The binder covers a mostly helical surface of bacterial RNA polymerase sigma-H factor, where hydrophobic and charged side chains lie side by side, bordered by strands and a loop.

Target sequence: MKDFDSIYREFQPKIYRYLSNLINEAEALDLTQAVFLKVSKSLEGFRGEASPATWIYRIATNTAHDHACSALAQQKRSELQLDEDASLDDFPDHGTPGTDSEYIRREMNACIRGVVDQLPEGYRTVLLLSDFEELTNPEIAEILNISIDTVKIRLHRGRTELRKAMESQCSLYHDERNELMCDRKPK

The starting design is a 63-residue minibinder: MSVREKVVDEVASFMPVDPDDFPVGMFVSMALSEYGDDDAALAERRRVKRRVIERLRERRAAQ

Predicted complex (target, then binder):
């Protein structure tokens, strides 16, 4: 039987990573704290669960959903979106890429992240739980309170949408060494 | 080289040196999307993901 300190040490880095990817890094720390406050208050409920992972990720997902619906979060998100749009070229360039390959990799990763951030929430959530957090389809179904078949459908549709968005927003090509590359397309 | 190792090489060529800065799993899932989303397919994607991460860490250590 695990106490709160053991649960916190095991899951805090995982929940912080999950919320950073689901919402954003700026809000993830406060949201993670809110999650573990709820965990501490509901520890007796955890002892009735078969898996601490599904219980904690359910709290995290619900906390993120409630946050995304709040007026303050919507206002803050609008301000961040406007600043990013107005200042994309002002991102710090603390490292000159050491080679053209390293620069290309950085641009590909920025493009892929932008595409992931644009996915519908339902698709982004199942993709993060499956591909980043490595939870099983039954665990994801329990976390989201949906059927296993719905998990499978959302994973398939989410990956389809991710591929479409990358094809429309990123230039995919093979370089002179036949390596697959992706550059961000201009608007 | 096997199909799996070819996918590992292709995905690792696009990823940053530090695998923790980006969702490697989503890129692997796109590269392997034709193999479905049942539990067996997801286990294979996780194996490929781990192999990609090992490759990236080997590159970082060699720099």
């Amino acid at each position: 039987m695990k106490d709160f300190d053991s649960i916190y040490r095991e899951f805090q880095p995982k929940i912080y990573r999950y919320l950073s990817n689901l919402i954003n890094e700026a809000e993830a720390l406060d949201l993670t704290q809110a999650v573990f406050l709820k965990v501490s208050k509901s520890l007796e409920g955890f002892r009735g669960e078969a898996s601490p992972a599904t219980w904690i990720y359910r709290i995290a997902t619900n906390t993120a959903h409630d946050h995304a619906c709040s007026a303050l979060a919507q206002q803050k998100r609008s301000e961040l979106q406007l600043d990013e749009d107005a200042s994309l070229d002002d991102f710090p360039d603390h490292g000159t890429p050491g080679t053209d390959s390293e620069y290309i990799r950085r641009e590909m990763n920025a493009c892929i992240r932008g595409v992931v951030d644009q996915l519908p929430e339902g698709y982004r959530t199942v993709l993060l739980l499956s591909d980043f957090e490595e939870l099983t389809n039954p665990e994801i179904a329990e976390i989201l309170n949906i059927s296993i078949d719905t998990v499978k459908i959302r994973l398939h549709r989410g990956r389809t949408e991710l591929r479409k968005a990358m094809e429309s927003q990123c230039s995919l090509y093979h370089d002179e060494r036949n390596e697959l590359m992706c550059d961000r397309k201009p608007k | 080289m096997s199909v799996r190792e070819k996918v590992v090489d292709e995905v690792a060529s696009f990823m940053p040196v530090d695998p923790d800065d980006f969702p490697v799993g989503m890129f692997v899932s796109m590269a392997l999307s034709e193999y479905g989303d049942d539990d067996a397919a997801l286990a294979e994607r996780r194996r490929v993901k781990r192999r990609v991460i090992e490759r990236l860490r080997e590159r970082r250590a060699a720099q």

All structures and effects described here are computed predictions, evaluated at the interface rather than measured. Each round edits the current lead, the best binder so far, and is compared with it.

Round 1 applies p.Pro23Met in binder helix 2. The starting design has no reliable placement on the target, so the proline's contacts are unknown. Predicted binding is improved, and this becomes the current lead. Met23 lies against the target's Met108, Asn109 and Ile112. Methionine probably offers both a longer hydrophobic reach and the backbone NH, useful in helices, that proline lacks.

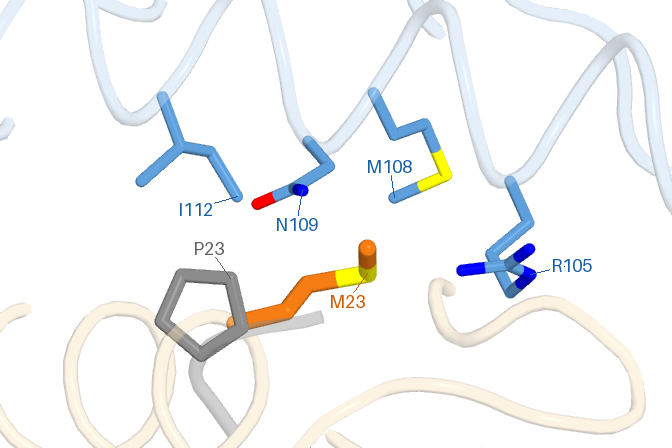
The p.Pro23Met edit, with the old side chain gray, the new one orange, and target Arg105, Met108, Asn109 and Ile112 blue. Here and below, any dashes link polar atoms that lie close in one sampled model; the discussion ignores those that don't recur across predictions.

Round 2 tries p.Asp18Glu in a binder loop, where aspartate only grazes the target's Arg105. Predicted binding is essentially unchanged, and the edit is not kept. Glutamate finds no lasting partner, suggesting that extra length gives this negative charge no advantage.

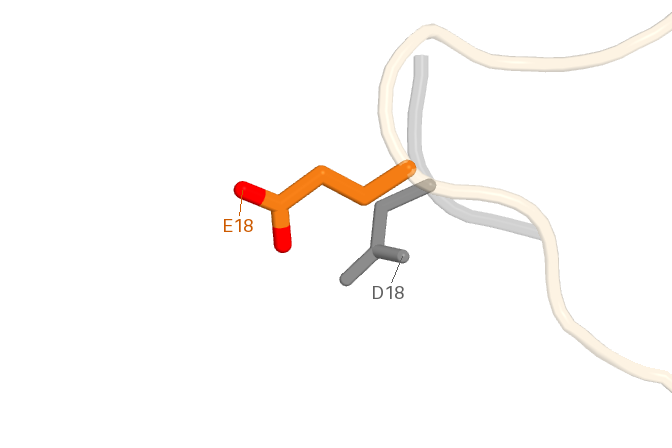
The p.Asp18Glu edit, with no target residue close enough to draw.

Round 3 makes p.Pro16Arg in the same loop, replacing a proline that rests on target Arg105 and Met108. The edit is computed to be unfavorable and is dropped. The binder can no longer be placed with confidence. Proline's rigid ring may shape the loop, and arginine would also bring positive charge near Arg105.

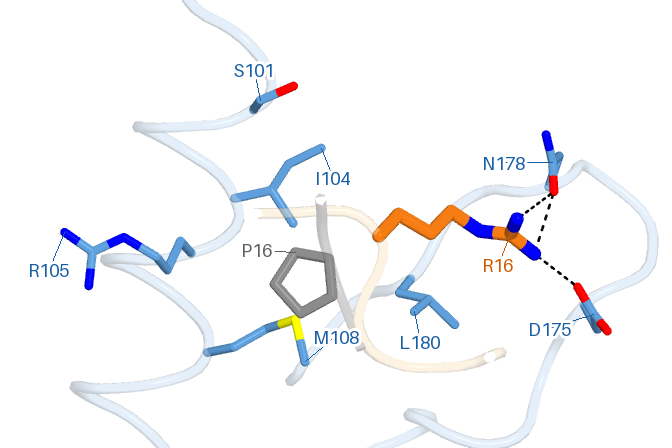
The p.Pro16Arg edit near target Ile104, Arg105, Met108 and Leu180.

Round 4 combines p.Gly25Ala in helix 2 with p.Leu42Phe in helix 3. Gly25 scarcely reaches target Phe132, while Leu42 brushes target Ser130, Asp131, Leu135 and Thr136. Predicted binding is much stronger, and both edits enter the current lead.

Ala25 now sits against Phe132, and Phe42 covers the target loop of Glu134, Leu135 and Thr136. Elsewhere, new hydrogen bonds join the binder's Ser13 backbone to target Arg105 and the binder's Lys49 to the Asp131 backbone, though some other contacts lapse. Both larger side chains plausibly fill gaps, and alanine favors a helix more than glycine does, but neither edit can be credited alone.

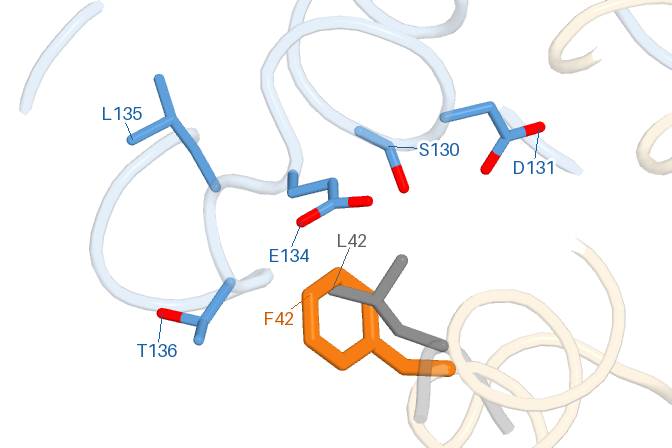
The p.Leu42Phe edit beside target Ser130, Asp131, Glu134, Leu135 and Thr136.

Round 5 uses p.Ala25Trp to enlarge the residue facing target Phe132. Predicted binding is much weaker, so alanine stays. Tryptophan reaches target Leu127, Asp131 and Phe132, but the binder shifts and its Asp20 loses a salt bridge to target Arg113. The space seems to fit a methyl group but not a double ring.

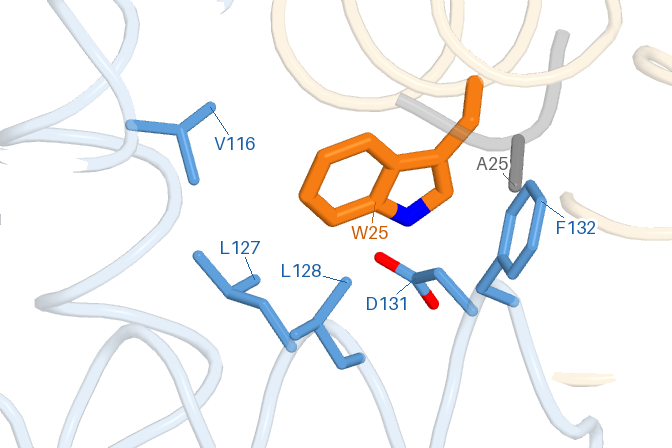
The p.Ala25Trp edit among target Leu127, Leu128, Asp131 and Phe132.

Round 6 introduces p.Ser29Asp in helix 2, where serine hydrogen-bonds to target Asp131 and Arg159. This is expected to hurt greatly and is discarded. No dependable binding arrangement emerges. Repulsion from Asp131 is a likely cause, along with the loss of a small hydrogen-bond donor.

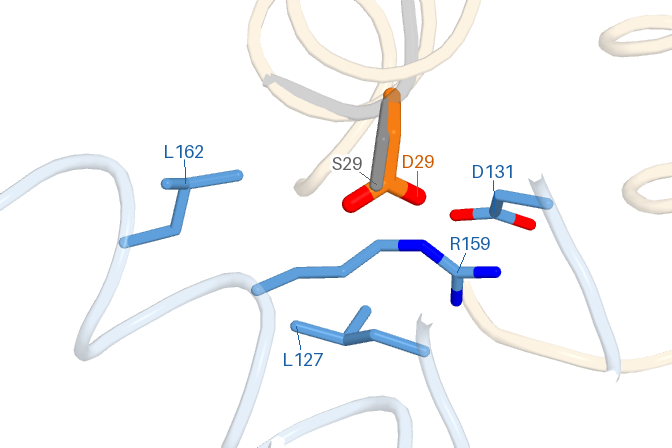
The p.Ser29Asp edit with target Leu127, Asp131, Arg159 and Leu162.

Round 7 tests p.Arg45Asn in helix 3, where arginine lies against the similarly charged target Arg159. Predicted binding is reduced, and arginine remains. Asparagine only skims target Asp131 and Arg159, while binder Asp37 loses a salt bridge to Arg159 and a backbone hydrogen bond to target Asn137. The long side chain's packing may outweigh its charge penalty.

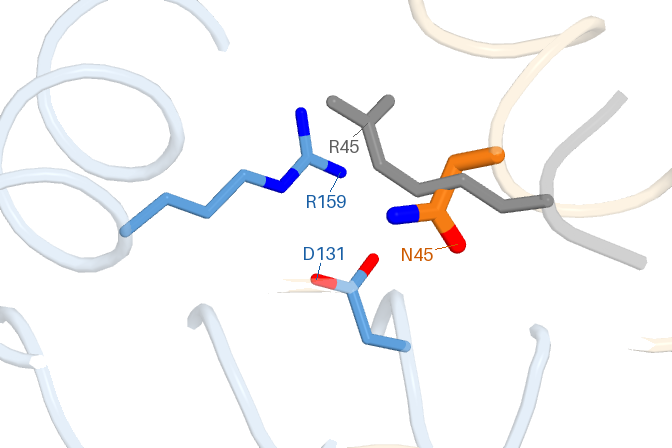
The p.Arg45Asn edit beside target Asp131 and Arg159.

Round 8 pairs p.Met15Trp with p.Phe27Trp. The backbone of loop residue Met15 hydrogen-bonds to target Arg105, and Phe27 in helix 2 contacts target Met108 and Ile112. The pair is computed to be unfavorable and is set aside. Trp15 meets Met108 and Trp27 adds target Met166, but binder positions 13 and 15 lose their hydrogen bonds to Arg105. The added bulk may disturb the loop, although either edit could be responsible.

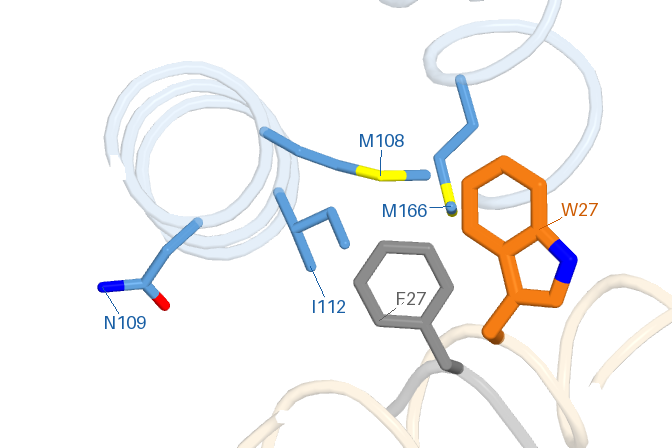
The p.Phe27Trp edit with target Met108, Asn109, Ile112 and Met166.

Round 9 brings p.Asp21Glu to helix 2, where aspartate leans on target Phe132. Predicted binding is about the same, and the current lead stands. Glutamate keeps that contact and forms a salt bridge with target Arg17, while binder Glu34 pairs with target Arg163. Such bridges may barely repay the cost of drawing charges away from water.

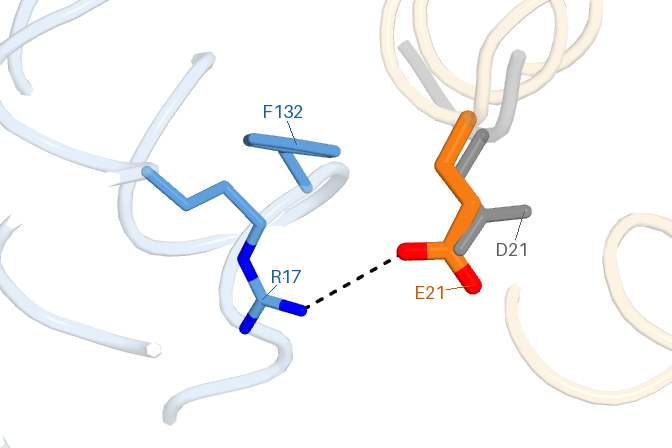
The p.Asp21Glu edit near target Arg17 and Phe132.

Round 10 applies p.Phe22Lys to a helix 2 ring nestled among target Asn21, Arg113, Val116, Leu128 and Phe132. Predicted binding is sharply reduced, so phenylalanine is retained. Lysine hydrogen-bonds to the Phe132 backbone but sits near the positive target Arg17, and the binder shifts. A polar contact apparently cannot replace the ring's broad hydrophobic packing.

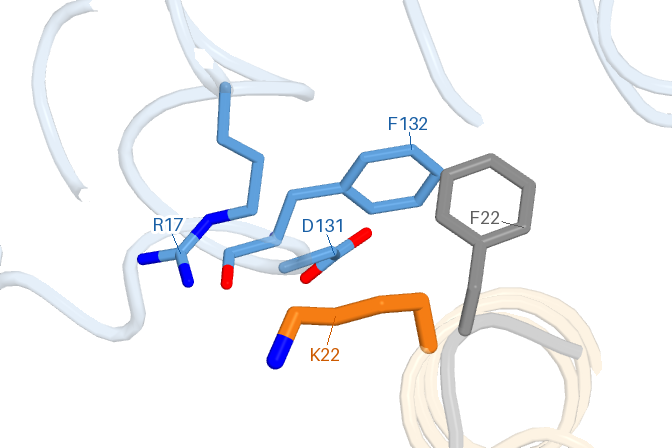
The p.Phe22Lys edit with target Arg17, Asp131 and Phe132.

Round 11 makes p.Met15Gln, changing a loop residue whose backbone bonds to target Arg105. Predicted binding is weaker, and the edit is dropped. Glutamine has no persistent target contact, and the binder moves, parting its Ser13 from Arg105 and its Asp20 from target Arg113. Methionine may help position the loop, so a side chain can matter even when the backbone makes the contact.

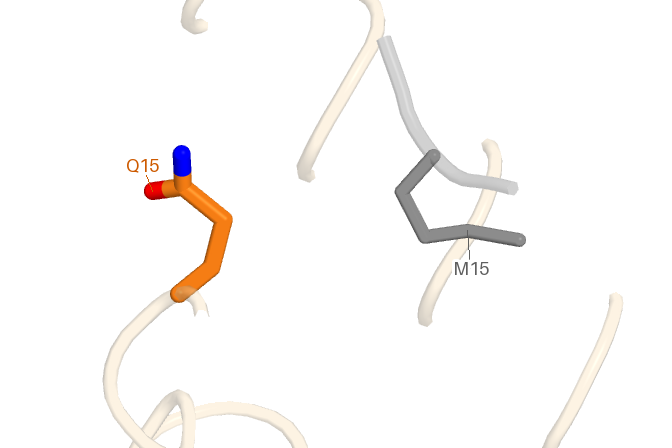
The p.Met15Gln edit, with no target residue near enough to show.

Round 12 tries p.Met26Arg in helix 2, where methionine presses against target Ile112 and Val116. The edit is computed to be strongly unfavorable and is rejected. The binder's placement becomes uncertain, probably because these hydrophobic neighbors offer nothing to offset a buried charge.

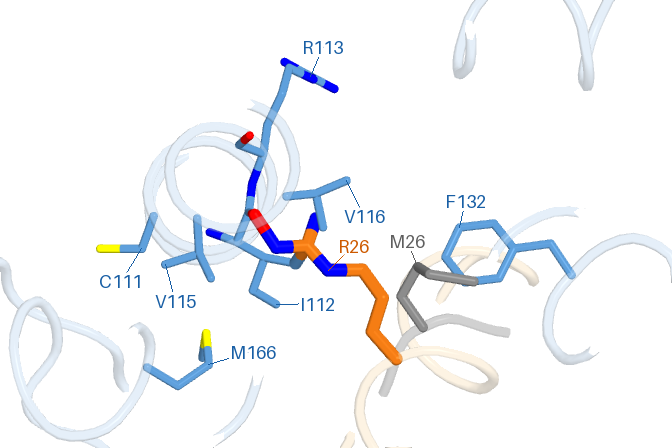
The p.Met26Arg edit among target Ile112, Val116, Phe132 and Met166.

Round 13 introduces p.Asp18Asn at a loop position that has no steady partner in the current lead. Predicted binding is stronger, and the edit is carried forward. Asn18 itself only brushes target Arg105. However, the binder's Ser13 backbone switches its hydrogen bond from Arg105 to target His174, and binder Phe14 settles on target Leu172 and His174. Since glutamate made no real difference here, removing the charge may act indirectly, letting the end of helix 1 meet the target's strand.

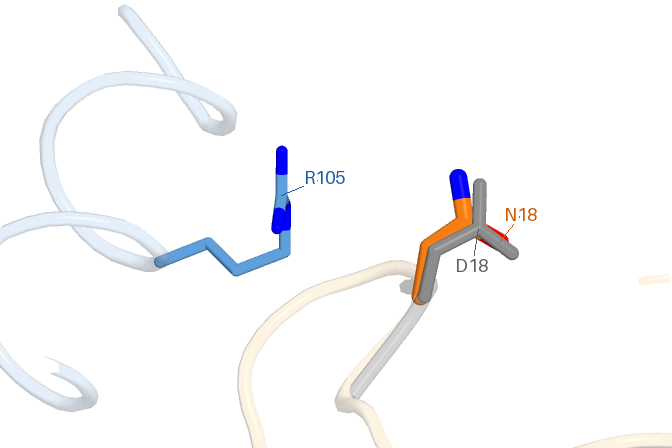
The p.Asp18Asn edit beside target Arg105.

Round 14 tests p.Ser29Leu, replacing the serine that touches and hydrogen-bonds to target Asp131. Predicted binding is far weaker, and serine stays. As with aspartate, no reliable complex is modelled. Charge cannot explain both results, so this position probably needs serine's small size, its hydroxyl, or both.

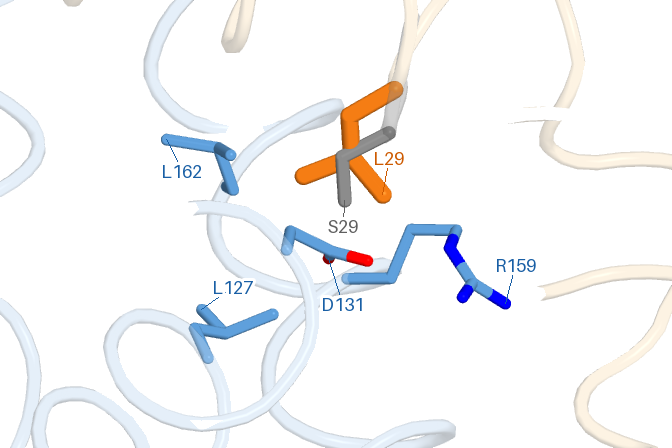
The p.Ser29Leu edit with target Leu127, Asp131, Arg159 and Leu162.

Round 15 places p.Ser13Met in helix 1, where the serine backbone bonds to target His174. This is expected to hurt and is not adopted. Methionine contacts His174 without the hydrogen bond, while binder Val17 and Met26 leave target Ser101 and Leu162, respectively. The larger side chain may nudge the binder out of its close fit.

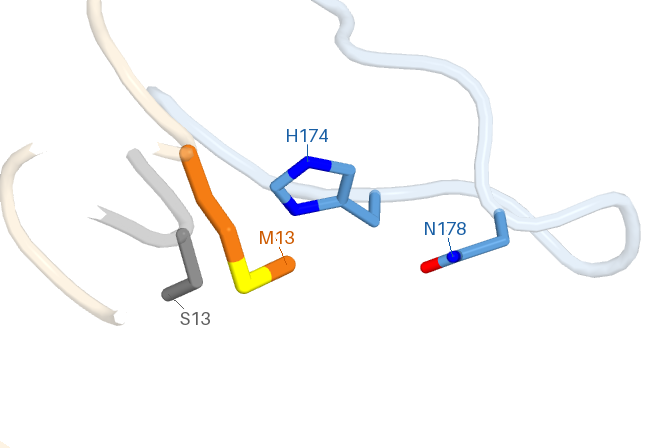
The p.Ser13Met edit near target His174 and Asn178.

Round 16 repeats p.Arg45Asn on the newer lead, whose Arg45 still lies against target Arg159. Predicted binding is again reduced, and arginine is kept. Asparagine meets target Asp131, and binder Asp39 gains a salt bridge with target Lys152, but binder Phe42 loses target Glu134. In both attempts binder Asp37 loses its bond to target Asn137, suggesting that arginine supports the neighboring loop.

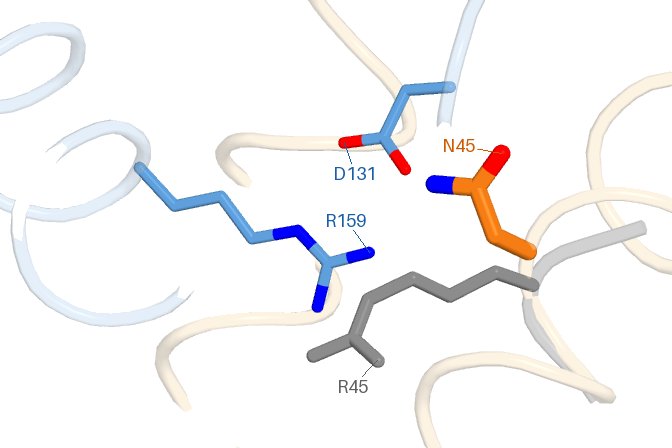
The p.Arg45Asn edit with target Asp131 and Arg159.

Round 17 applies p.Ser33Ala to a loop serine that contacts target Arg159 and hydrogen-bonds to target Arg163. Predicted binding is effectively unchanged, so the current lead is retained. Alanine preserves the Arg159 contact without the hydrogen bond, which therefore seems to contribute little.

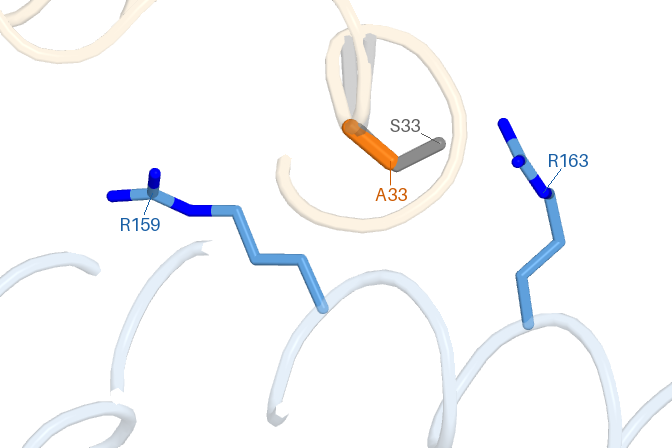
The p.Ser33Ala edit beside target Arg159 and Arg163.

Round 18 makes p.Pro16Phe, where proline now fits against target Arg105, Met108 and Leu180. The edit is computed to be highly unfavorable and is discarded. Phenylalanine merely grazes target Ser101, and binder Ser13 and Phe14 lose their respective contacts with target His174 and Leu172. Together with the arginine result, this suggests that proline's compact, constrained shape organizes the loop.

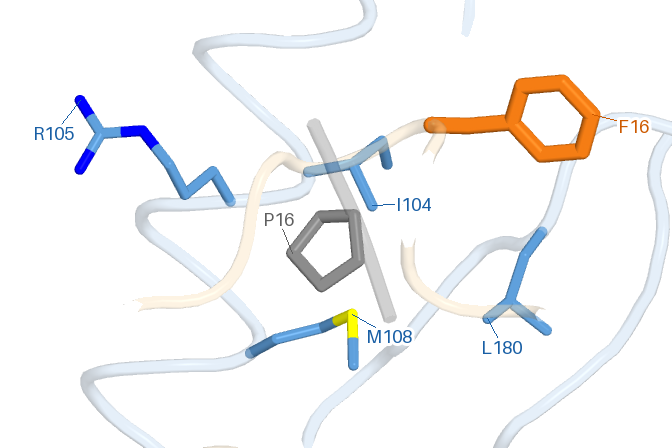
The p.Pro16Phe edit with target Ile104, Arg105, Met108 and Leu180.

The best design overall comes from round 13 and carries p.Asp18Asn, p.Pro23Met, p.Gly25Ala and p.Leu42Phe. Its predicted binding is much stronger than the starting design's, and its interface is modelled with confidence.

Final sequence: MSVREKVVDEVASFMPVNPDDFMVAMFVSMALSEYGDDDAAFAERRRVKRRVIERLRERRAAQ

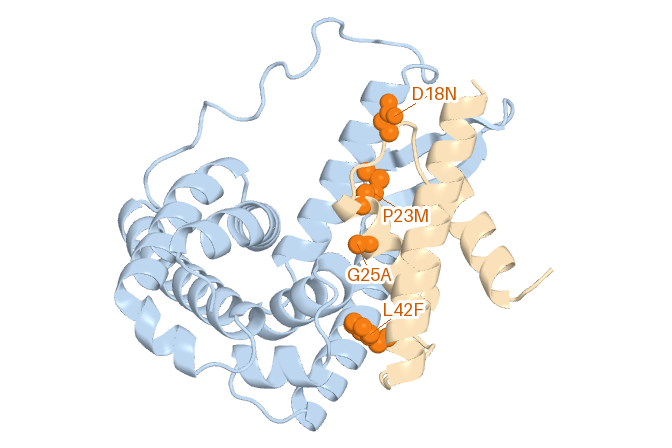
The final complex, with the target pale blue, the binder pale orange and the side chains that differ from the start as orange spheres.

For this target, the predictions favor a binder whose helix 2 presents a hydrophobic face. Binder Phe22, Met23, Met26, Phe27 and Met30 together cover target Met108, Ile112, Val116, Leu128, Leu162 and Met166. Beside them, small residues fit best: alanine at binder position 25 against target Phe132, and serine at 29 bonding to target Asp131.

On one flank, the favored binder keeps Ser13 and Phe14 against the strand bearing target Leu172 and His174, followed by Met15, a rigid Pro16 and a neutral Asn18. On the other, binder Phe42 covers the target's Glu134 to Thr136 loop, binder Arg46, Lys49 and Arg50 form salt bridges with Glu134, and the long binder Arg45 lies against target Arg159.

The predictions argue against positive charge at binder positions 22 and 26, a large ring at 25, an acidic or bulky residue at 29, and replacing Pro16. They also caution against enlarging Ser13, exchanging Met15 or shortening Arg45. Adding a salt bridge at 21 or removing a hydrogen bond at 33 matters little, so close packing and a preserved loop shape appear to come first.